The target is an Hpt domain protein from Aeoliella.

Target sequence: MSPQSVPATLRRSELGKLVDLFVSELPLRLSVIEQLVSANDRESLCRAAHQLKSSAGSYGFGDLCLYAGRVEALCRSSQTSQELLLEAVDELLDQAHRVAA

Starting nanobody (VHH), numbered sequentially along the chain: QVQLQESGGGLVQAGDSLRLSCTTSGSTFGITYMGWFRQAPGEEREFGASIRWAGRTNYADSVKGRFTISRDNAKNTVYLQMNSLKAEDTAVYYCAAARYARGPGVEGFDYWGQGTQVTVSS

Backbone model:
Amino acid sequence: MSPQSVPATLRRSELGKLVDLFVSELPLRLSVIEQLVSANDRESLCRAAHQLKSSAGSYGFGDLCLYAGRVEALCRSSQTSQELLLEAVDELLDQAHRVAA
Amino acid sequence: QVQLQESGGGLVQAGDSLRLSCTTSGSTFGITYMGWFRQAPGEEREFGASIRWAGRTNYADSVKGRFTISRDNAKNTVYLQMNSLKAEDTAVYYCAAARYARGPGVEGFDYWGQGTQVTVSS
């Protein structure tokens, strides 16, 4: 069963609640990302970015999905400079705060 | 309900250094974009420097090379290190903040401190 097969009436009431929950939990997810960046824990940051990418994509937040995917990809590469990773994190945080606003 | 409190202003001589601090309090979640502006008497508020949460900086040409903006996220504090001060740097310095980056103009910031006076005598 695909996510897009949810009936329209159920989708309106249930999908809306799931989107609201995602947005309400976004500050906590961003706080975790900030902690992982501060700890220089790239493996955990990669997993957190992947989870955010997946959730954002599922709920139709395409730009957020894109920026989370970039952080994920940069965390995976051993050649990524810290400066490049931090720039991507700043872009992700900016996009996420636009959604949470 | 975000409050910004500047400190570190004062009277110094040309050539001196001075470090300003700005601490945020209240509903600080998501305050990721911070900056310093300055305003001389009779002039418009002028952008000096900005910094994003992870440390990306931007500087006005008039202060580039002499001023350094930095932040300590654990303390919710942003700093402006001002070196080689000139009489032209005399102004009220304002800390500014926003939840995301919207550019270096005054309109790019939502929260403002009350300002701290910096006076540079020659």
């Amino acid at each position: 069963m695909s996510p897009q097969s949810v009936p329209a009436t159920l989708r309106r009431s249930e999908l809306g609640k799931l989107v609201d929950l995602f947005v309400s939990e976004l500050p906590l997810r961003l706080s975790v990302i900030e902690q992982l960046v501060s700890a220089n824990d790239r493996e955990s940051l990669c997993r957190a970015a992947h989870q955010l990418k997946s959730s954002a994509g599922s709920y139709g937040f395409g730009d957020l999905c894109l920026y989370a995917g970039r952080v994920e990809a940069l965390c995976r590469s051993s050649q990524t400079s810290q400066e490049l990773l931090l720039e991507a994190v700043d872009e992700l945080l900016d996009q996420a705060h636009r959604v949470a606003a | 309900q975000v409050q910004l409190q500047e400190s570190g202003g004062g009277l110094v001589q040309a050539g001196d250094s001075l470090r300003l601090s700005c601490t945020t309090s209240g509903s600080t979640f998501g305050i990721t974009y911070m900056g310093w502006f300055r305003q001389a008497p009779g002039e418009e508020r002028e952008f000096g420097a900005s910094i994003r949460w992870a440390g990306r900086t931007n500087y006005a040409d008039s202060v580039k090379g002499r001023f350094t903006i930095s932040r300590d996220n654990a303390k919710n504090t942003v700093y402006l290190q001002m070196n080689s001060l000139k009489a032209e740097d005399t102004a009220v310095y304002y800390c500014a903040a926003a939840r995301y980056a919207r550019g270096p103009g005054v309109e790019g910031f939502d929260y403002w401190g009350q300002g701290t006076q910096v006076t540079v005598s020659s």

Every structure and binding outcome described here is a computational prediction, not a measurement.

## Variant 1: positions 52, 56 and 101

The short version for R52->L, R56->G and A101->V in the starting nanobody: likely much worse binding. Originally, R52 and R56 in the binder's CDR2 loop both form salt bridges with target E91, and A101 in CDR3 makes a backbone hydrogen bond to target R98. The mutations remove two positive charges facing an acidic patch, but the variant has no reliable pose to show which change matters. The starting design remains the current lead.

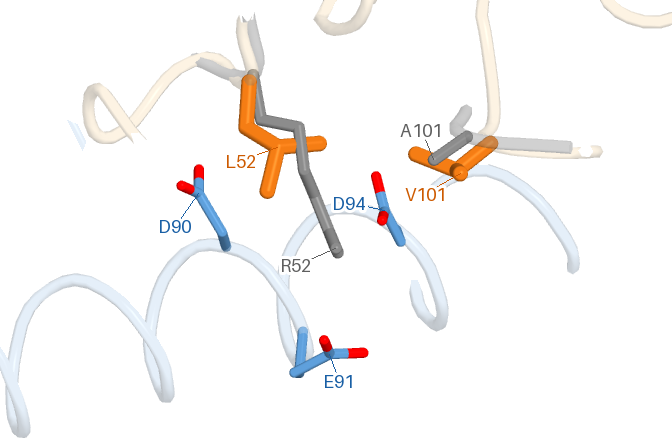
R52->L and A101->V laid onto the starting pose near target D90, E91 and D94, with old side chains gray, new ones orange and target residues blue. Only one of the repeated predictions is pictured each time, with dashes for its possible hydrogen bonds; only those that persist from model to model count as bonds in the text.

## Variant 2: positions 53, 56 and 100

It seems from the prediction that W53->Y, R56->F and Y100->F are highly unfavorable to binding. In the current lead, W53 rests against target E34, V37 and L93, and Y100 against target D94, H97 and R98. The new contacts are uncertain. Even aromatic swaps alter the chemistry: tyrosine is smaller than tryptophan, and phenylalanine lacks tyrosine's hydroxyl.

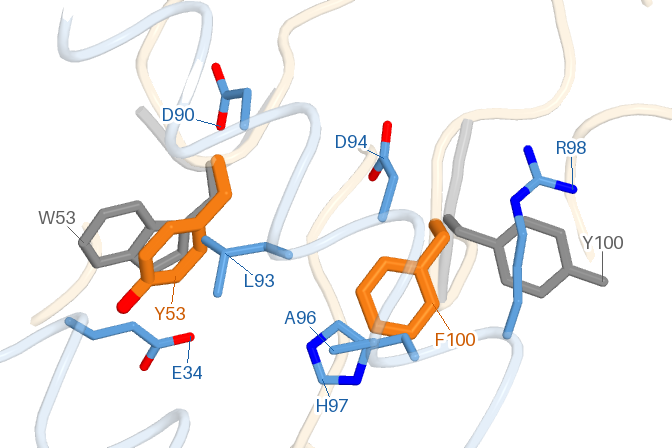
W53->Y and Y100->F on the earlier pose, with target E34, L93, H97 and R98.

## Variant 3: positions 52, 56 and 100

When R52->L, R56->G and Y100->R enter the current lead, predicted binding is greatly weakened. Both arginines that pair with target E91 are gone, and a new one would sit near target R98, where repulsion is plausible. No dependable complex emerges to check this.

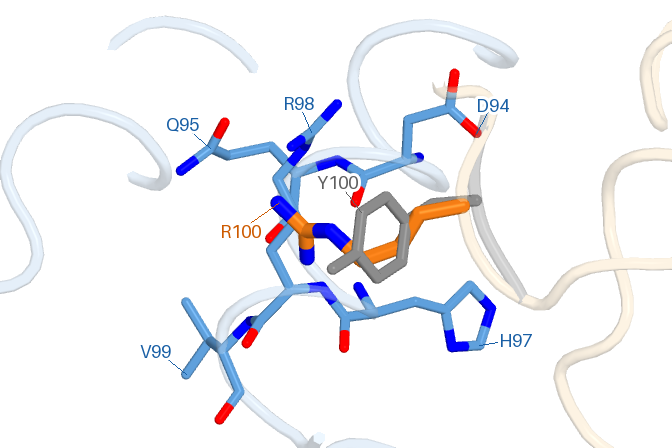
Y100->R on the earlier pose, with target D94, H97 and R98.

## Variant 4: positions 32, 54 and 99

For the T32->H, A54->V and R99->H variant, predicted affinity falls sharply. In the current lead, T32 in CDR1 touches target H97, A54 sits against target L86, and R99 only grazes target H97. Positions 32 and 54 both gain bulk, but the variant cannot be placed with confidence, leaving the cause open.

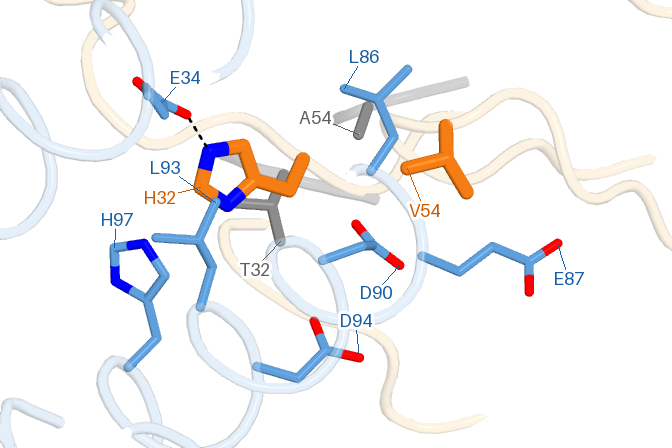
T32->H and A54->V with target L86, D90, L93 and H97.

## Variant 5: positions 52, 56 and 100

Following R52->Y, R56->K and Y100->L, the modelled complex is far less stable. Lysine keeps the charge that pairs with target E91, though with shorter reach and fewer hydrogen bond donors. Leucine offers no flat ring to target H97 and R98. With the pose unresolved, any of the mutations could be responsible.

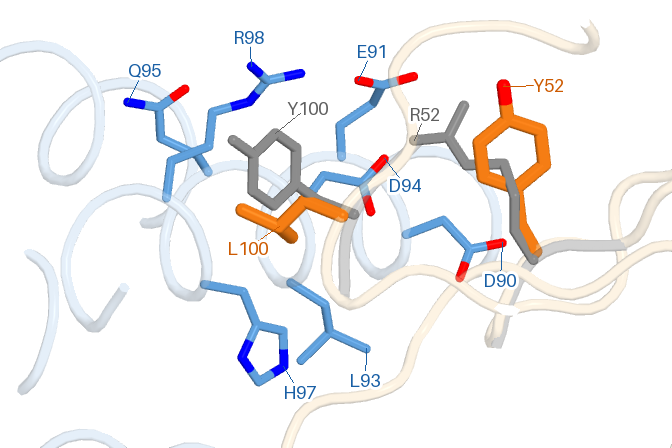
Y100->L and R52->Y on the earlier pose, with target D90, E91, H97 and R98.

## Variant 6: positions 32 and 56

The short version for T32->W and R56->Y: binding is expected to be much worse. Tyrosine cannot replace the salt bridge to target E91, and tryptophan may be too large for the space beside target H97. Both ideas are inferred from the current lead, since the variant has no clear placement.

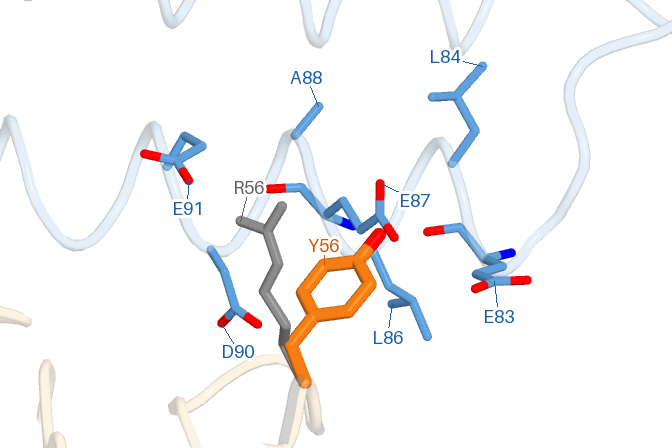
R56->Y on the earlier pose, with target E87, D90 and E91.

## Variant 7: positions 32 and 101

It seems that T32->H and A101->R, placed in the current lead, are favorable to predicted binding. Where T32 reaches only target H97, H32 lies against target D90, L93, D94 and H97. Binder R101 keeps the backbone hydrogen bond to target R98 and adds one to target D94.

The histidine ring plausibly fills the space along this helix better, while arginine brings positive charge to an acidic surface. The mutations arrive together, so neither earns the credit alone. Both carry forward in the new current lead.

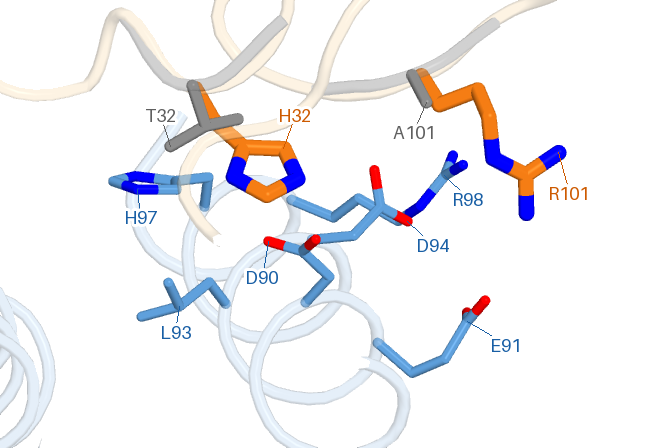
T32->H and A101->R with target D90, L93, D94, H97 and R98.

## Variant 8: position 53

When W53->R is introduced, modelled binding is severely weakened. In the current lead, the tryptophan covers target E34, V37 and L93. Arginine could in principle pair with the glutamate, yet no convincing pose results. This single mutation suggests that the patch needs a broad nonpolar face more than a complementary charge.

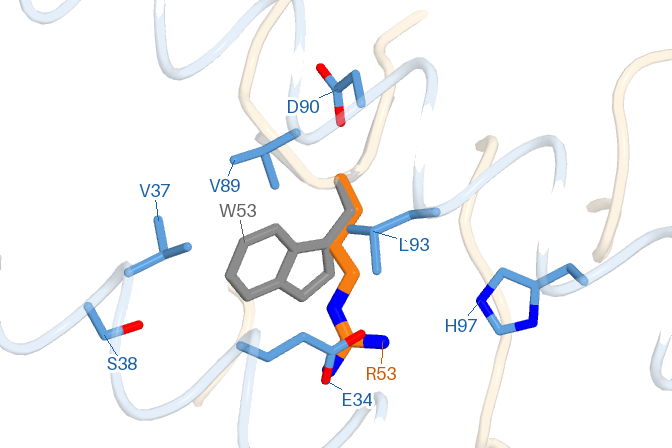
W53->R on the earlier pose, with target E34, V37 and L93.

## Variant 9: positions 32, 52 and 55

For H32->S, R52->N and G55->K, computed affinity drops far below that of the current lead. Serine gives up the ring lying along the target helix, and asparagine cannot form a salt bridge with target E91. Binder G55 makes a backbone hydrogen bond to target D90, which a side chain might disturb by reshaping the loop. The new contacts cannot be assigned.

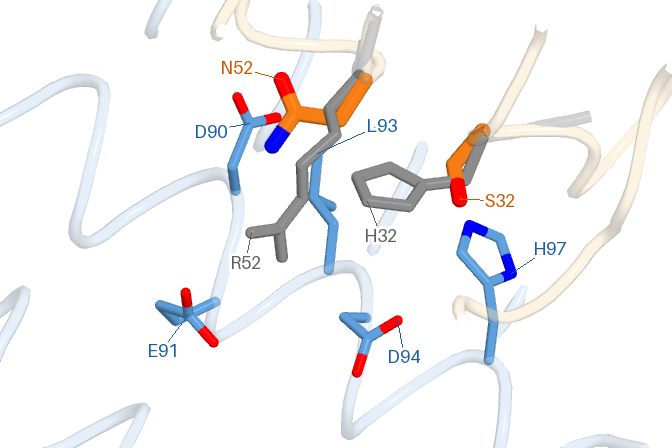
H32->S and R52->N on the earlier pose, with target D90, E91, D94 and H97.

## Variant 10: positions 54, 99 and 101

Following A54->G, R99->Y and R101->L, the complex is predicted to be much less stable. Glycine removes the methyl group that meets target L86 and D90, and leucine removes a positive charge near target D94. Either loss could matter, as could the new tyrosine, but the geometry is too uncertain to say.

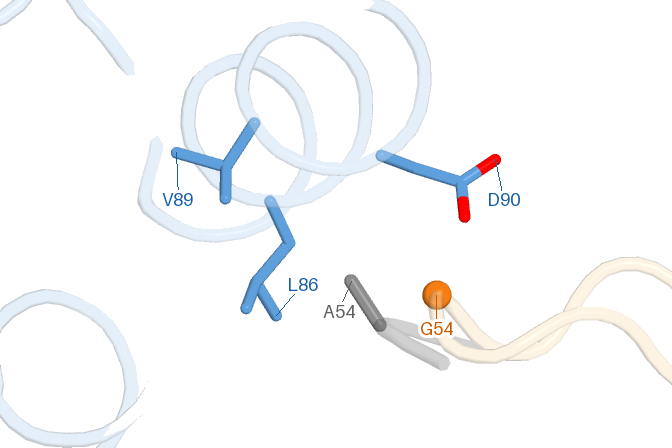
A54->G with target L86, V89 and D90.

## Variant 11: positions 53 and 100

In short, W53->F with Y100->K likely means much worse binding. Phenylalanine offers target V37 and L93 less surface than tryptophan does, and lysine replaces the ring beside target R98 with a like charge. These are plausible costs, although no trustworthy pose confirms them.

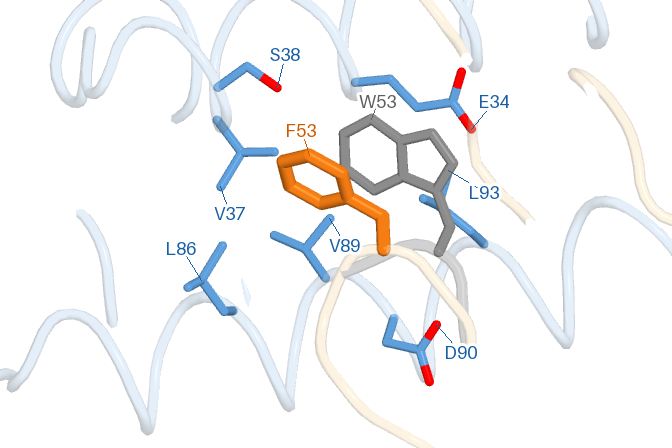
W53->F with target E34, V37 and L93.

## Variant 12: positions 30, 52 and 101

G30->N, R52->F and R101->G appear strongly unfavorable to predicted binding. In the current lead, G30 hardly meets target H97, R52 engages target D90 and E91, and R101 makes backbone hydrogen bonds to target D94 and R98. Glycine can still form such bonds, but it drops the charge and may loosen CDR3. How the variant would sit is unclear.

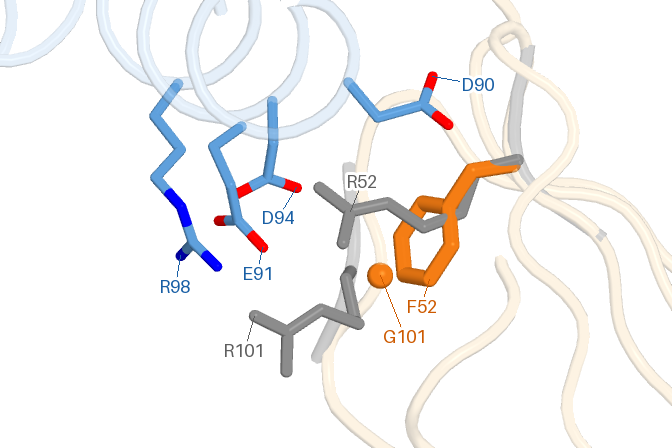
R52->F and R101->G on the earlier pose, with target D90, E91, D94 and R98.

## Variant 13: positions 100 and 101

When Y100->N and R101->I are introduced, binding is expected to weaken greatly. Binder Y100 spans target D94, H97 and R98, whereas N100 reaches only R98. Binder I101 retains the backbone hydrogen bond to target D94 but loses the one to R98.

The other loops adjust too. Binder R52 switches its salt bridge from target E91 to D90, and binder G55 loses its bond to that aspartate. Binder F29 and W53 gain contact with target L30 and L86, respectively, apparently too little to offset the losses.

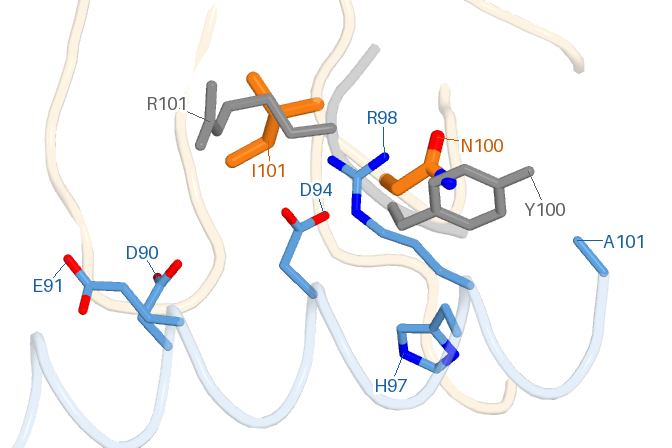
Y100->N and R101->I with target D94, H97 and R98.

## Variant 14: position 99

For the R99->G variant, predicted affinity rises. Both residues only brush target H97, so direct contact does not explain the gain. Elsewhere, binder F29 picks up target A100 and binder W53 picks up target L86 and V89, while target D90 loses its packing with binder R52 and its hydrogen bond with binder G55. Removing the side chain may let the loops settle differently. This variant becomes the current lead.

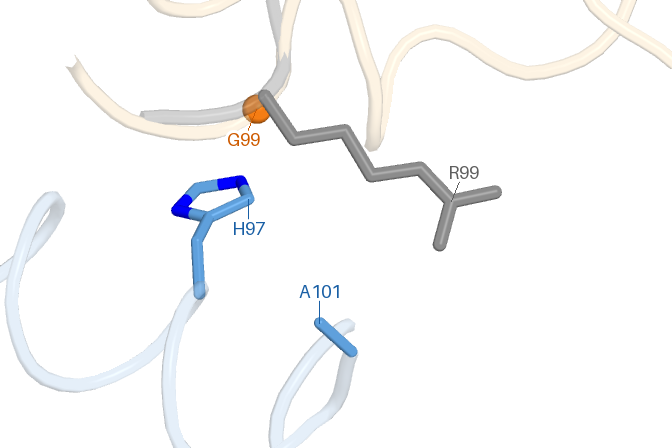
R99->G with target H97 and A101.

## Variant 15: positions 29, 53 and 100

Following F29->Q, W53->F and Y100->I, the computed complex is far less stable. In the current lead, F29 nestles among target P27, L30, H97 and A100, while binder W53 and Y100 each cover a broad patch. All three aromatic side chains shrink or lose their rings, so poorer packing is a reasonable guess in the absence of a credible pose.

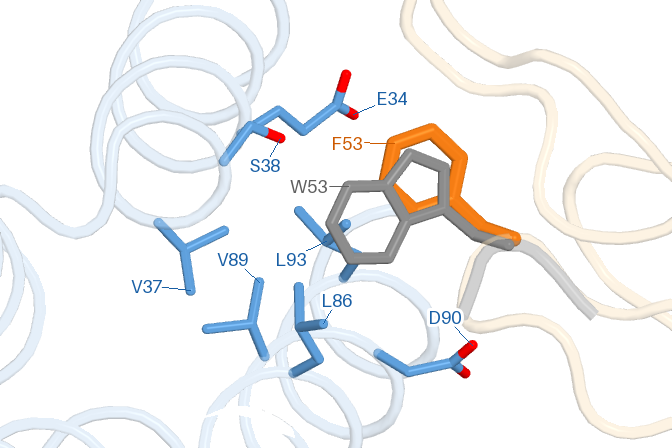
W53->F on the earlier pose, with target V37, L86, V89 and L93.

## Variant 16: positions 32 and 101

The short version for H32->N and R101->L: much poorer predicted binding. In the current lead, R101 forms salt bridges with target D90, E91 and D94, which leucine cannot do. Asparagine stays polar but lacks the ring that H32 lays against target L93 and H97. The variant's own interface is undetermined, and the effects cannot be separated.

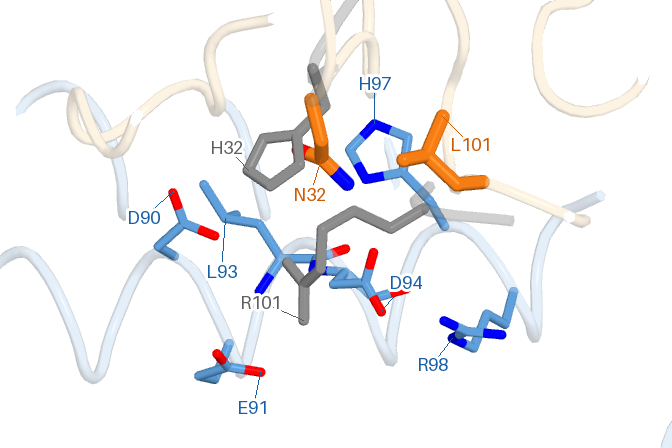
H32->N and R101->L on the earlier pose, with target D90, E91, D94 and H97.

## Variant 17: positions 52, 58 and 99

It seems that R52->L, N58->D and G99->R together favor binding in the prediction. Binder L52 gives up the salt bridge to target E91 and leans on target D90. Binder D58, like the asparagine before it, makes no lasting contact, and the restored R99 still only skims target H97.

Meanwhile, binder H32 gains hydrogen bonds to the side chain and backbone of target D94. Binder F29 trades packing against target H97 and A100 for L28, and binder W53 leaves target L86. The new hydrogen bonds may outweigh the losses, but no single mutation can be credited.

This variant becomes the current lead. R52->L also appears in variants 1 and 3, so a mutation found in a poor combination can still belong in a better one.

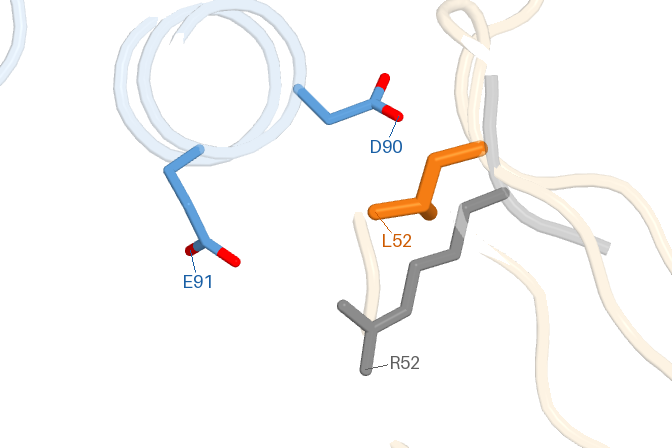
R52->L with target D90 and E91.

## Variant 18: positions 29 and 100

When F29->Y and Y100->R enter the current lead, predicted binding is sharply weakened. Tyrosine adds a hydroxyl where F29 meets nonpolar target P27 and L28, and arginine replaces the ring against target H97, R98 and A101. Polarity and charge may both be misplaced, though there is no firm pose to inspect.

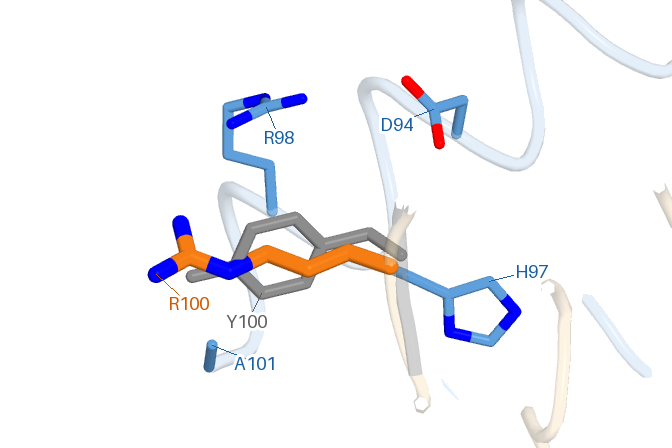
Y100->R on the earlier pose, with target H97, R98 and A101.

## Variant 19: positions 52, 55 and 99

For L52->D, G55->L and R99->W, expected affinity falls steeply. Aspartate would put a negative charge against target D90, leucine could distort the turn where G55 bonds to that same residue, and tryptophan adds bulk near target H97. The binder finds no well-defined position, so these remain inferences.

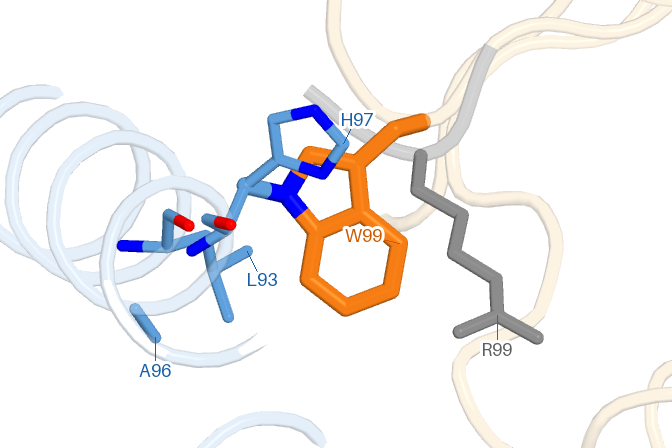
R99->W on the earlier pose, with target L93, A96 and H97.

## The final design

The best design overall is variant 17, predicted to bind far better than the start. It carries T32->H, R52->L, N58->D and A101->R, with position 99 back at its original arginine.

Final sequence: QVQLQESGGGLVQAGDSLRLSCTTSGSTFGIHYMGWFRQAPGEEREFGASILWAGRTDYADSVKGRFTISRDNAKNTVYLQMNSLKAEDTAVYYCAAARYRRGPGVEGFDYWGQGTQVTVSS

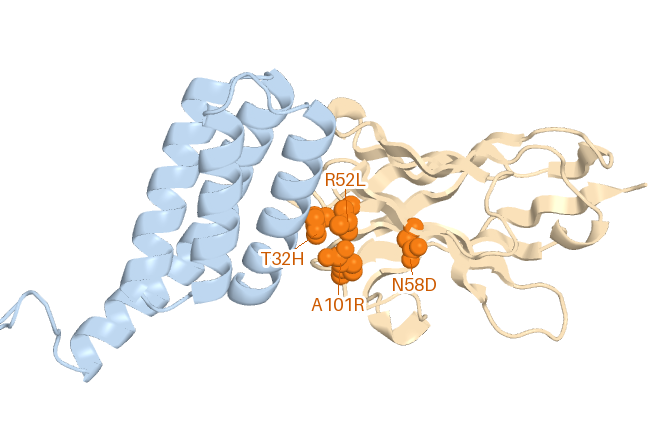
The whole final complex, with the target pale blue, the binder pale orange and side chains that differ from the start as orange spheres.

## What this target wants from a binder

The predictions favor aromatic packing around a polar center. Binder F29 covers target P27 and L28, binder W53 covers target E34, V37 and L93, and binder Y100 covers target H97, R98 and A101. Every variant that alters one of these rings fares much worse, although only W53 is tested alone.

Along the acidic helix, the predictions favor histidine at binder position 32, to pack and hydrogen bond at target D94, and arginines at 56 and 101, which between them pair with target E91 and D94. Small residues at 54 and 55 appear to suit the CDR2 backbone's approach to target D90. Binder position 52 can do without a charge, at least with both of those arginines and D58 present, while 58 and 99 contribute little direct contact.

The predictions argue against shrinking the aromatic side chains or replacing them with charges, giving up R56 or R101, enlarging positions 54 and 55, and placing an acid against target D90. Most of these cautions come from combined mutations, so each is less certain on its own.